# Swaps in an antibody Fv against glutaredoxin 2

The target was glutaredoxin 2 from Zetaproteobacteria, possibly a single domain of it.

Target sequence: MSTTTPLLPHIQMMSRRDCCLCDDAGAVITAAAEQGWCTWESINVEQDKGLLLRYGMDVPVLVSEGEVLFKHRVTAEQLESALLEIADRGREAA

Starting Fv, numbered sequentially along each chain: VH: EVQLVESGGGLVQPGRSLRLSCAASGFTFSSYYMHWVRQAPGKGLEWVSGISSESDYIGYADSVKGRFTISRDNAKNSLYLQMNSLRAEDTALYYCAKDDFSIENPGMGIDVWGQGTMVTVSS VL: DIQMTQSPSSVSASVGDRVTITCRATQGISYFLAWYQQKPGKAPKLLIYAADDLQSGVPSRFSGSGSGTDFTLTISSLQPEDFATYYCQQQYNYPWTFGGGTKVEIK

Computed backbone of the complex, before any changes:
């Protein structure tokens, strides 16, 4: 439904290899992206020591615009609520 | 300034329970992972359990899984270890331990340790 | 579970010697490796975190290296106060595990 480009949230999922929680969170984010609610990317923290020190124990960490949204786990309902808040913030700022 | 003070150790018979407590001060307790680490007399260090700042990620050593429960009360700056079905091999000095990792202040490793509370499990 | 193999189990060295302790993980653990020092009757003290970063207040004669599976703690010039047992620990996956320890004795 949102057609405003700056209002579509982008999620960076901080992740590691062989991470079941990361796979679970990824599936939730994928479903939201397929419905057009966000874009996203997975970032492997093992490839950057700064990211590893900042996020490595908490992965998966869902980040949007530098703000941590969730750590470890997320449900579809939680993600939907967060994405709506981000979209609302973008409309008010614009 | 940062202090961790353990209590609740003692002598108990096999099969009984104990609850260890750790009082934390001098840092923002609710921001950090916490751990229990034990050391049997004359032996090396063994990680027992860890708990995330909001209690949403918890782990246990295989030797204690199903018998021990870690918990925390962030309002009281306290860490706990409920130890059920105690066995002789649980005899050790139990350390309360602070992780340096927090999402707001990147770090890693167990940077602060208490002095430990001794648990002896003997017939 | 990830096992950490530490060697040697003990070393006897003189003041001023270079001491090297190794730690090997049974699978890759990236930089999730810490080194601790423990003196008799005392709690452990963090020396090195993230494989090679020196903890604040630790003398520069201590250094860490490695990533993946093979890690090294080096004391460049052994001092009398470095008589202790040293442990590595992986923090990659639960359960976290320590190495068996290396006792450094000064003769």
């Amino acid at each position: 439904m949102s057609t405003t480009t700056p209002l579509l949230p982008h999620i960076q999922m901080m992740s590691r290899r062989d991470c079941c929680l990361c796979d679970d969170a990824g599936a939730v984010i994928t479903a939201a992206a397929e419905q057009g609610w966000c874009t996203w990317e997975s970032i492997n923290v093992e490839q950057d020591k700064g990211l590893l020190l900042r996020y490595g124990m908490d992965v998966p960490v869902l980040v949007s615009e530098g703000e941590v949204l969730f750590k470890h786990r997320v449900t579809a309902e939680q993600l939907e609520s967060a994405l709506l808040e981000i979209a609302d913030r973008g409309r008010e700022a614009a | 300034e940062v202090q961790l003070v353990e209590s609740g150790g003692g002598l108990v018979q096999p099969g009984r329970s104990l609850r260890l407590s750790c009082a934390a001060s001098g840092f923002t307790f609710s921001s950090y992972y916490m751990h229990w680490v034990r050391q049997a007399p004359g032996k090396g260090l063994e990680w027992v359990s860890g708990i995330s700042s909001e209690s949403d990620y918890i782990g246990y050593a295989d030797s204690v899984k199903g018998r021990f429960t870690i918990s925390r009360d962030n309002a009281k700056n306290s860490l706990y270890l409920q130890m059920n079905s105690l066995r002789a091999e649980d005899t050790a000095l139990y350390y309360c331990a602070k992780d340096d990792f927090s999402i707001e202040n990147p770090g890693m490793g167990i940077d602060v340790w208490g002095q430990g509370t001794m648990v002896t499990v003997s017939s | 579970d990830i096992q950490m193999t530490q060697s040697p189990s003990s070393v006897s060295a003189s003041v001023g010697d270079r001491v090297t302790i190794t730690c090997r993980a049974t699978q890759g653990i990236s930089y999730f490796l810490a080194w601790y020092q423990q003196k008799p009757g005392k709690a452990p003290k963090l020396l090195i975190y993230a494989a090679d970063d020196l903890q604040s207040g630790v003398p520069s004669r201590f250094s860490g290296s490695g990533s993946g599976t093979d890690f090294t703690l080096t004391i460049s010039s052994l001092q009398p106060e470095d008589f202790a047992t040293y442990y590595c620990q992986q923090q990659y996956n639960y359960p976290w595990t320590f190495g068996g320890g290396t006792k450094v004795e000064i003769k």

All structures and changes in binding described here were predicted by computation, and none was measured.

## Round 1: VL p.Tyr31Phe

In the starting design, the initial reference, VL Tyr31 of CDR-L1 lay against target Lys49. For the p.Tyr31Phe variant, predicted binding to the target persisted about unchanged.

Phenylalanine kept that contact and also reached target Leu52. The tyrosine hydroxyl therefore seemed to contribute little, and the reference stayed as it was.

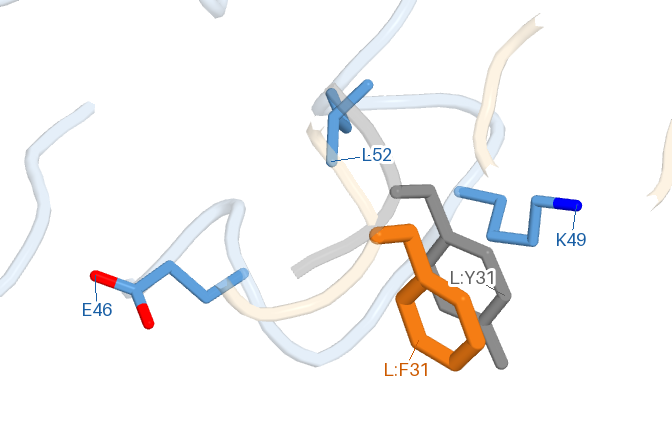
VL p.Tyr31Phe beside target Glu46, Lys49 and Leu52, with the old side chain gray, the new one orange and target residues blue. These views use one predicted model apiece and draw its polar contacts as dashes; the description keeps to bonds found in a majority of the models.

## Round 2: VH p.Asp99Ser

VH Asp99, in CDR-H3, rested against target Met57. With this swap, affinity for the target was predicted to decrease.

The shorter serine only grazed Met57, while VL Tyr31 picked up target Leu52. So small a change in contacts explained little, and the aspartate may also have helped shape its loop. The swap was dropped.

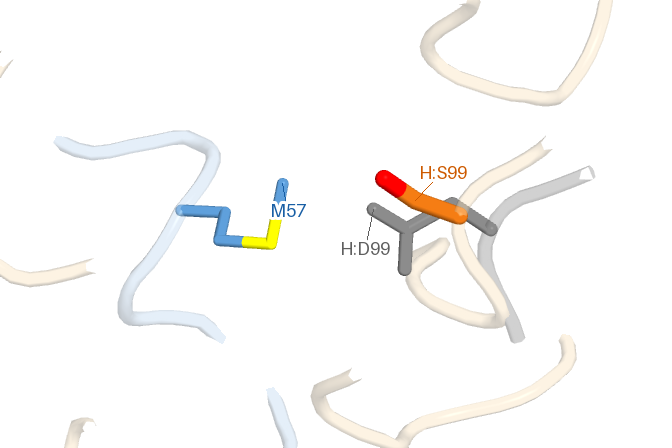
VH p.Asp99Ser beside target Met57.

## Round 3: VH p.Ser52Gly + VH p.Gly107Ile + VL p.Trp96Met

VH Ser52 and VH Gly107 only brushed target His72 and Leu53, respectively, while VL Trp96 pressed against target Met57. With all three swaps in place, the modelled binder bound the target far worse.

No reliable pose emerged, and the set was discarded. Losing the broad indole beside Met57 or crowding CDR-H3 with isoleucine could each have hurt, but no swap was tested alone.

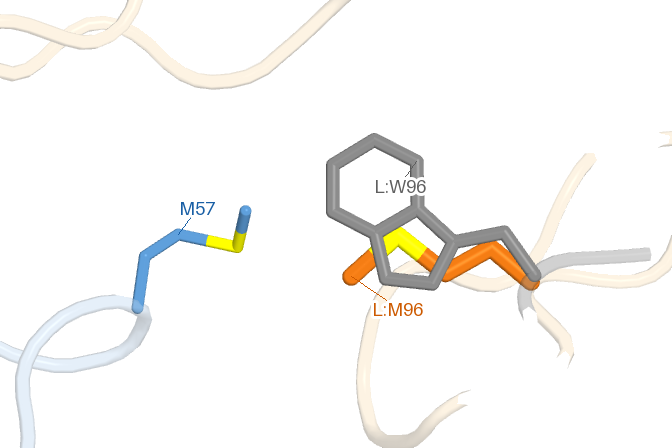
VL p.Trp96Met beside target Met57.

## Round 4: VL p.Phe32Tyr

VL Phe32, in CDR-L1, touched target Arg16, Leu52 and Gly56. Relative to the reference, p.Phe32Tyr kept predicted affinity near baseline.

Tyrosine preserved those contacts and added a hydrogen bond to the Gly56 backbone. Elsewhere, VL Tyr92 gained a hydrogen bond to target Arg16, and VH Ile103 lost touch with target Tyr55. A new hydrogen bond often just replaces one to water, which may explain the even result. Phenylalanine stayed.

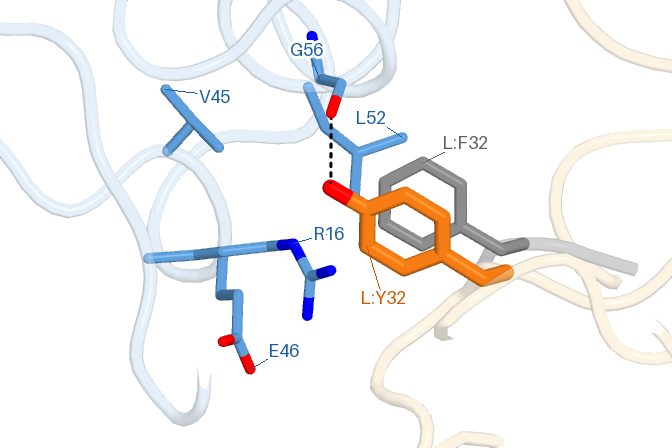
VL p.Phe32Tyr among target Arg16, Glu46, Leu52 and Gly56.

## Round 5: VH p.Phe101Leu

The ring of VH Phe101, in CDR-H3, spread across target Arg54, Tyr55, Met57 and Asp58. What p.Phe101Leu produced was much weaker predicted binding.

Leucine held on to Met57 alone. New contacts elsewhere, including a hydrogen bond from VH Asp56 to target His72, did not compensate. The site apparently needed the reach and flat face of a ring as well as hydrophobicity, and phenylalanine was kept.

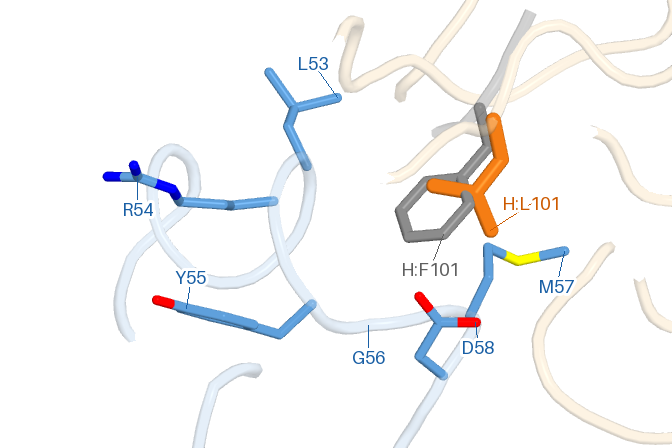
VH p.Phe101Leu beside the target stretch from Leu53 to Asp58.

## Round 6: VL p.Ser30Asp

VL Ser30, in CDR-L1, sat against target Glu46. For the p.Ser30Asp variant, predicted binding deteriorated sharply.

The complex could not be modelled with confidence. The likeliest reason was repulsion, since the swap put a carboxylate next to that of Glu46. The neutral serine remained.

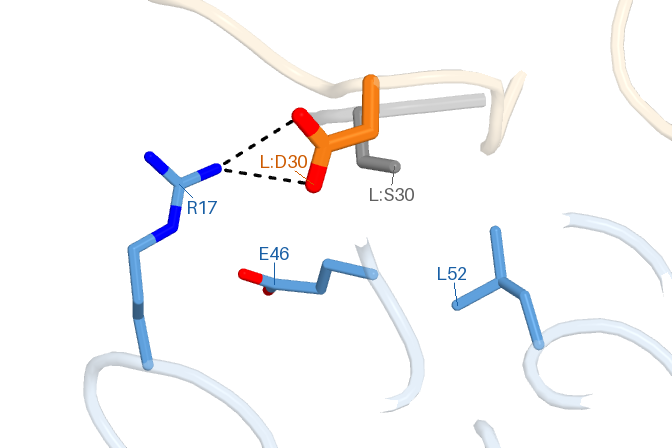
VL p.Ser30Asp near target Arg17, Glu46 and Leu52.

## Round 7: VH p.Met108Leu + VL p.Tyr31Glu + VL p.Asn93Asp

VH Met108 skimmed target Leu53, VL Tyr31 leaned on target Lys49, and VL Asn93 hydrogen-bonded to target Arg16. With these swaps, affinity was expected to fall steeply.

No dependable pose was found, and the set was dropped. Acids near lysine and arginine might look attractive, but target Glu46 and Asp18 were also nearby and may have repelled them. The individual effects, including that of the leucine, could not be separated.

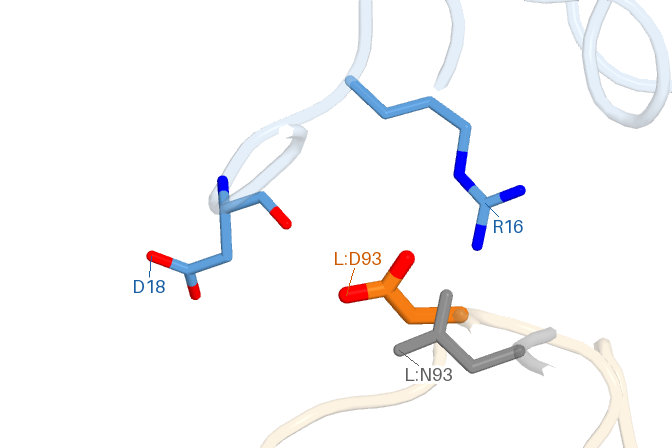
VL p.Asn93Asp near target Arg16 and Asp18.

## Round 8: VL p.Tyr92Arg

VL Tyr92, in CDR-L3, lay against target Arg16 and Glu46, hydrogen-bonding to Glu46 and, through its own backbone, to Arg16. With arginine in place, the binder was predicted to bind the target better.

Arg92 kept the backbone bond and packing with Arg16, formed a salt bridge with Glu46, and hydrogen-bonded to the backbone of target Arg17. VL Phe32 also came into contact with Glu46. These gains apparently outweighed the proximity of the like-charged Arg16. This variant became the reference.

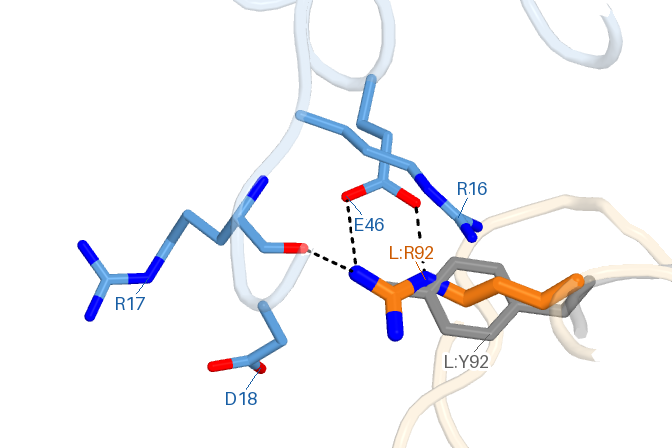
VL p.Tyr92Arg among target Arg16, Arg17, Asp18 and Glu46.

## Round 9: VH p.Tyr33Phe + VH p.Tyr57Leu + VH p.Gly107Leu

VH Tyr33, in CDR-H1, rested on target Met57 and hydrogen-bonded to its backbone and to target Asp58 and His72. VH Tyr57 covered target Leu21 and His72, and VH Gly107 lay at the fringe of target Leu53. Against the reference, these swaps greatly lowered predicted affinity.

The variant had no trustworthy pose and was set aside. Phenylalanine lacks the hydroxyl for Tyr33's hydrogen bonds, but a lost ring at 57 or added bulk at 107 could equally have mattered.

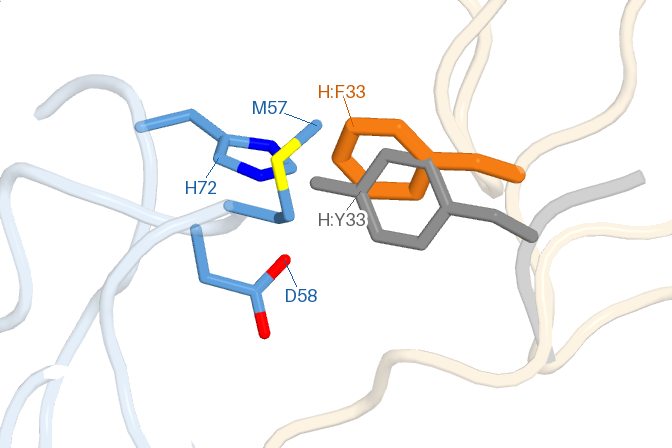
VH p.Tyr33Phe beside target Met57, Asp58 and His72.

## Round 10: VH p.Ile103Leu

In the current reference, VH Ile103 of CDR-H3 touched target Tyr55 and Val68. This swap produced essentially unaltered predicted binding.

Leucine kept Tyr55 and let go of Val68, suggesting that the precise hydrophobic fit here counted for little. The reference did not change.

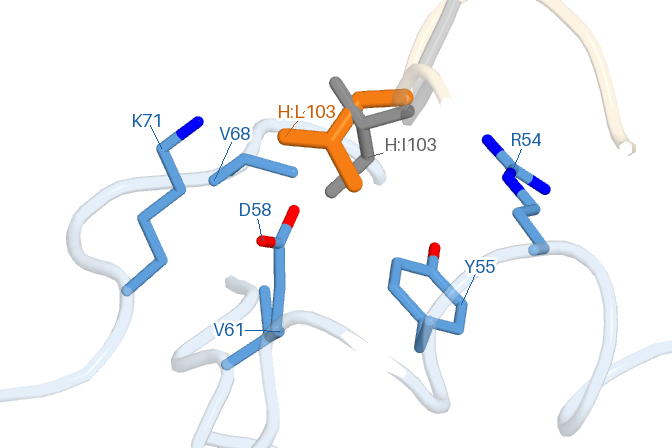
VH p.Ile103Leu near target Arg54, Tyr55 and Val68.

## Round 11: VH p.Phe101Ile

VH Phe101 still spanned target Arg54, Tyr55, Met57 and Asp58. For the p.Phe101Ile variant, modelled binding deteriorated greatly.

No convincing pose was obtained. Like leucine, isoleucine is hydrophobic but shorter than phenylalanine and not flat, so it probably could not cover the same surface. The swap was dropped.

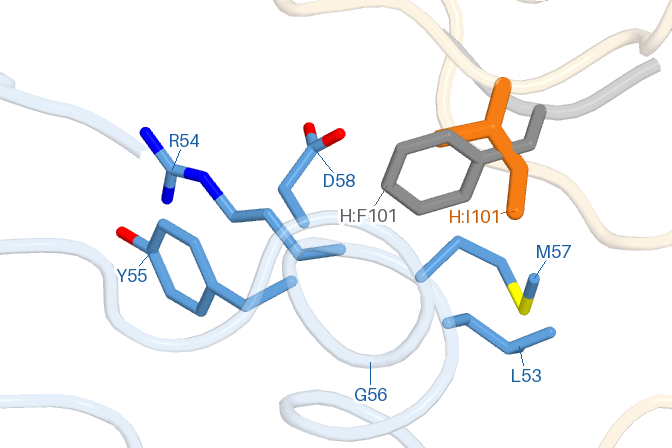
VH p.Phe101Ile beside target Arg54, Tyr55, Met57 and Asp58.

## Round 12: VH p.Phe101Asp

This round exchanged the same ring, with the same partners, for a small acid. With p.Phe101Asp, affinity was predicted to decrease drastically.

Again the pose was unresolved. Aspartate presumably gave up the ring's packing and brought negative charge near target Asp58, with no evident rescue from target Arg54. Phenylalanine stayed.

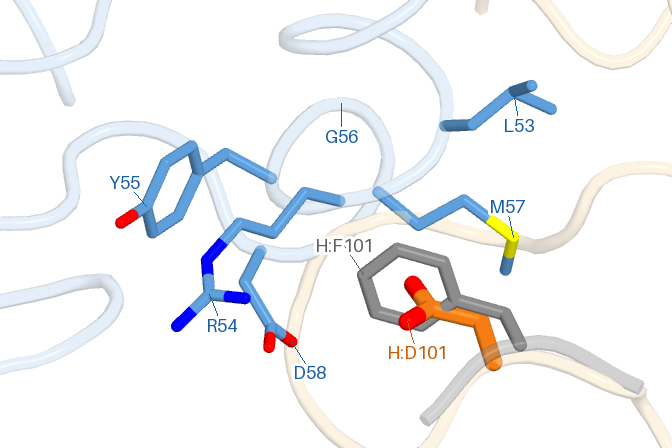
VH p.Phe101Asp, laid onto the earlier design's pose, beside target Arg54, Tyr55, Met57 and Asp58.

## Round 13: VH p.Tyr33Ile + VH p.Ser52Ala + VH p.Asp56Thr

VH Tyr33 anchored hydrogen bonds to target Met57, Asp58 and His72. In CDR-H2, VH Ser52 grazed His72, while VH Asp56 rested against it and bonded through its backbone to target Arg73. With the three swaps in place, the binder was expected to bind far worse.

No credible pose resulted, and the set was discarded. As in round 9, losing Tyr33 was a reasonable suspect, but the accompanying swaps left that unproven.

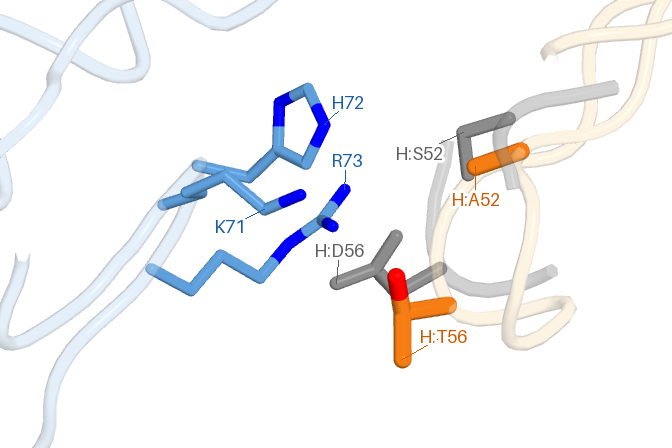
VH p.Asp56Thr + VH p.Ser52Ala, laid onto the earlier design's pose, near target Lys71, His72 and Arg73.

## Round 14: VH p.Ser31Asp + VH p.Met108Asp + VL p.Arg92Tyr

VH Ser31 had no lasting target contact, VH Met108 now nestled against target Leu52 and Leu53, and VL Arg92 held its salt bridge to target Glu46. Measured against the reference's prediction, this combination lowered computed affinity by a wide margin.

Asp31 made no steady contact either, and Asp108 only brushed target Leu53 and Met57. Tyr92 regained its original contacts at the cost of the salt bridge and the bond to target Arg17, and VL Phe32 lost Glu46. Undoing round 8 probably accounted for part of the drop, and placing a charge beside leucines may have added to it. None was retained.

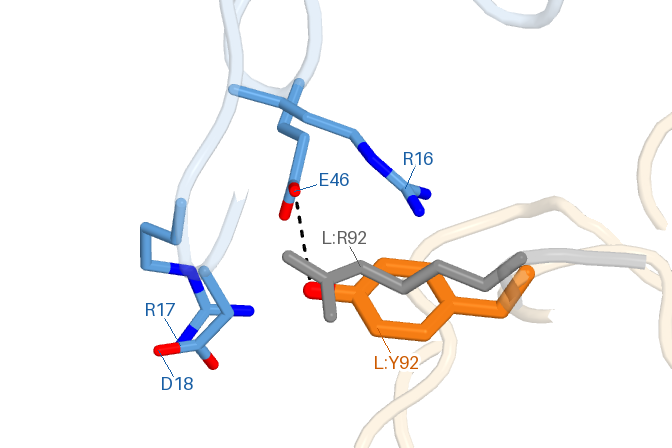
VL p.Arg92Tyr among target Arg16, Arg17, Asp18 and Glu46.

## Round 15: VH p.Ile103Asn

VH Ile103 lay against target Tyr55 and Val68. What p.Ile103Asn produced was tighter predicted binding.

Asn103 gave up that packing, but its backbone hydrogen-bonded to target Arg54, and VH Gly107 formed a backbone-to-backbone bond with target Leu53. The polar residue may have let CDR-H3 settle differently against the helix, which the similar leucine of round 10 had not done. This variant became the reference.

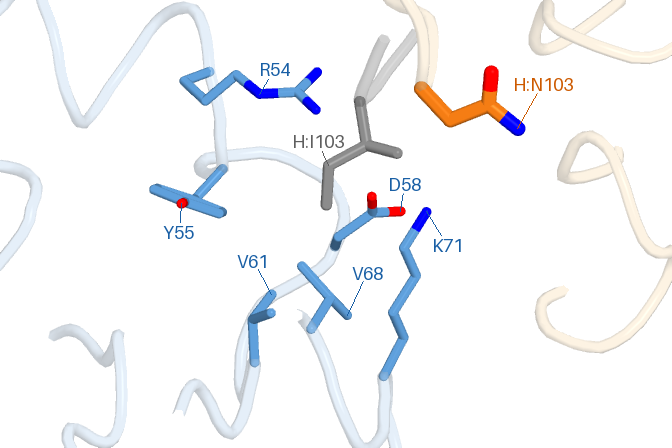
VH p.Ile103Asn near target Arg54, Tyr55 and Val68.

## Round 16: VL p.Tyr31Phe

VL Tyr31 still leaned on target Lys49 when the swap from round 1 was applied to the updated reference. For this variant, predicted binding persisted about unchanged.

Phenylalanine touched Lys49, this time without target Leu52. The hydroxyl again appeared dispensable, and the reference was kept.

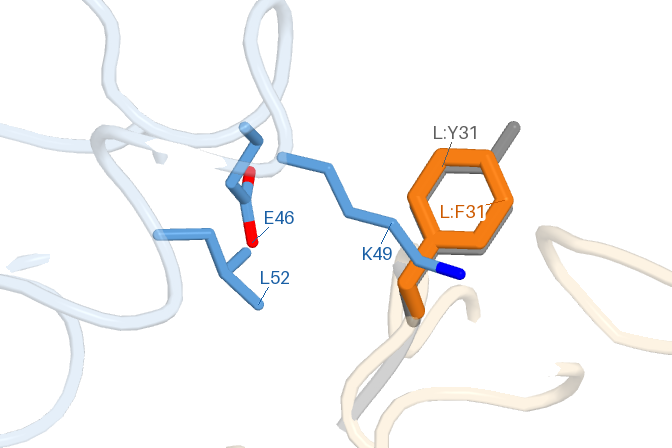
VL p.Tyr31Phe beside target Glu46, Lys49 and Leu52.

## Round 17: VH p.Ser55Gly + VL p.Tyr31Met + VL p.Tyr94Pro

Neither VH Ser55 in CDR-H2 nor VL Tyr94 in CDR-L3 touched the target consistently, while VL Tyr31 lay on target Lys49. With these swaps, affinity was predicted to increase.

Met31 kept the Lys49 contact, and Gly55 and Pro94 stayed clear of the target. Target Met57 gained VH Met108 as a partner and lost VH Asp99. These contacts did not clearly explain the gain. Glycine and proline may have favored useful loop shapes, but no swap could be credited individually. All three were carried forward.

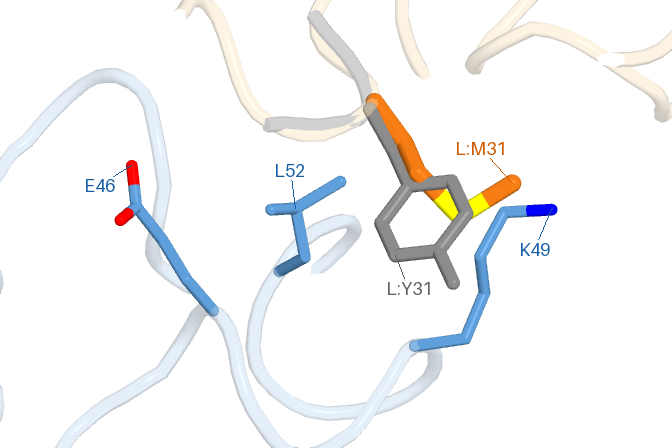
VL p.Tyr31Met beside target Glu46, Lys49 and Leu52.

## The resulting design

The round 17 variant was the best overall, with a confidently modelled interface and far better predicted binding than the start. It carried VH p.Ser55Gly + VH p.Ile103Asn + VL p.Tyr31Met + VL p.Tyr92Arg + VL p.Tyr94Pro.

Final sequence: VH: EVQLVESGGGLVQPGRSLRLSCAASGFTFSSYYMHWVRQAPGKGLEWVSGISSEGDYIGYADSVKGRFTISRDNAKNSLYLQMNSLRAEDTALYYCAKDDFSNENPGMGIDVWGQGTMVTVSS VL: DIQMTQSPSSVSASVGDRVTITCRATQGISMFLAWYQQKPGKAPKLLIYAADDLQSGVPSRFSGSGSGTDFTLTISSLQPEDFATYYCQQQRNPPWTFGGGTKVEIK

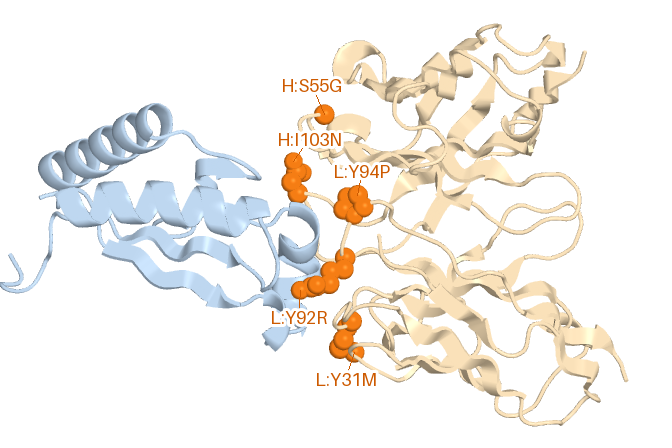
The whole final complex, with the target pale blue, the binder pale orange and side chains that differ from the start as orange spheres.

## What this target wants from a binder

The predictions favored broad packing over the target's helical stretch from Leu52 to Asp58. VH Phe101 was central, and aliphatic or acidic replacements all fared far worse. VH Tyr33, VH Met108 and VL Trp96 surrounded target Met57, and VH Tyr57 covered target Leu21 and His72, although these were only ever changed in groups. Asparagine was preferred at VH 103, with glycine at VH 107 bonding to the target backbone. Aspartate beat serine at VH 99.

On the VL side, the predictions favored arginine at 92 to pair with target Glu46, neutral serine at 30, and either phenylalanine or tyrosine at 32. VL Asp52 and Asp53 formed salt bridges with target Lys49, though neither was varied. VL 31 accommodated tyrosine, phenylalanine or methionine against that lysine.

The clearest things to avoid were an acid at VL 30 and loss of the ring at VH 101. More tentatively, the predictions argued against removing the VH Tyr33 hydroxyl, adding bulk at VH 107, or placing charge at VH 108.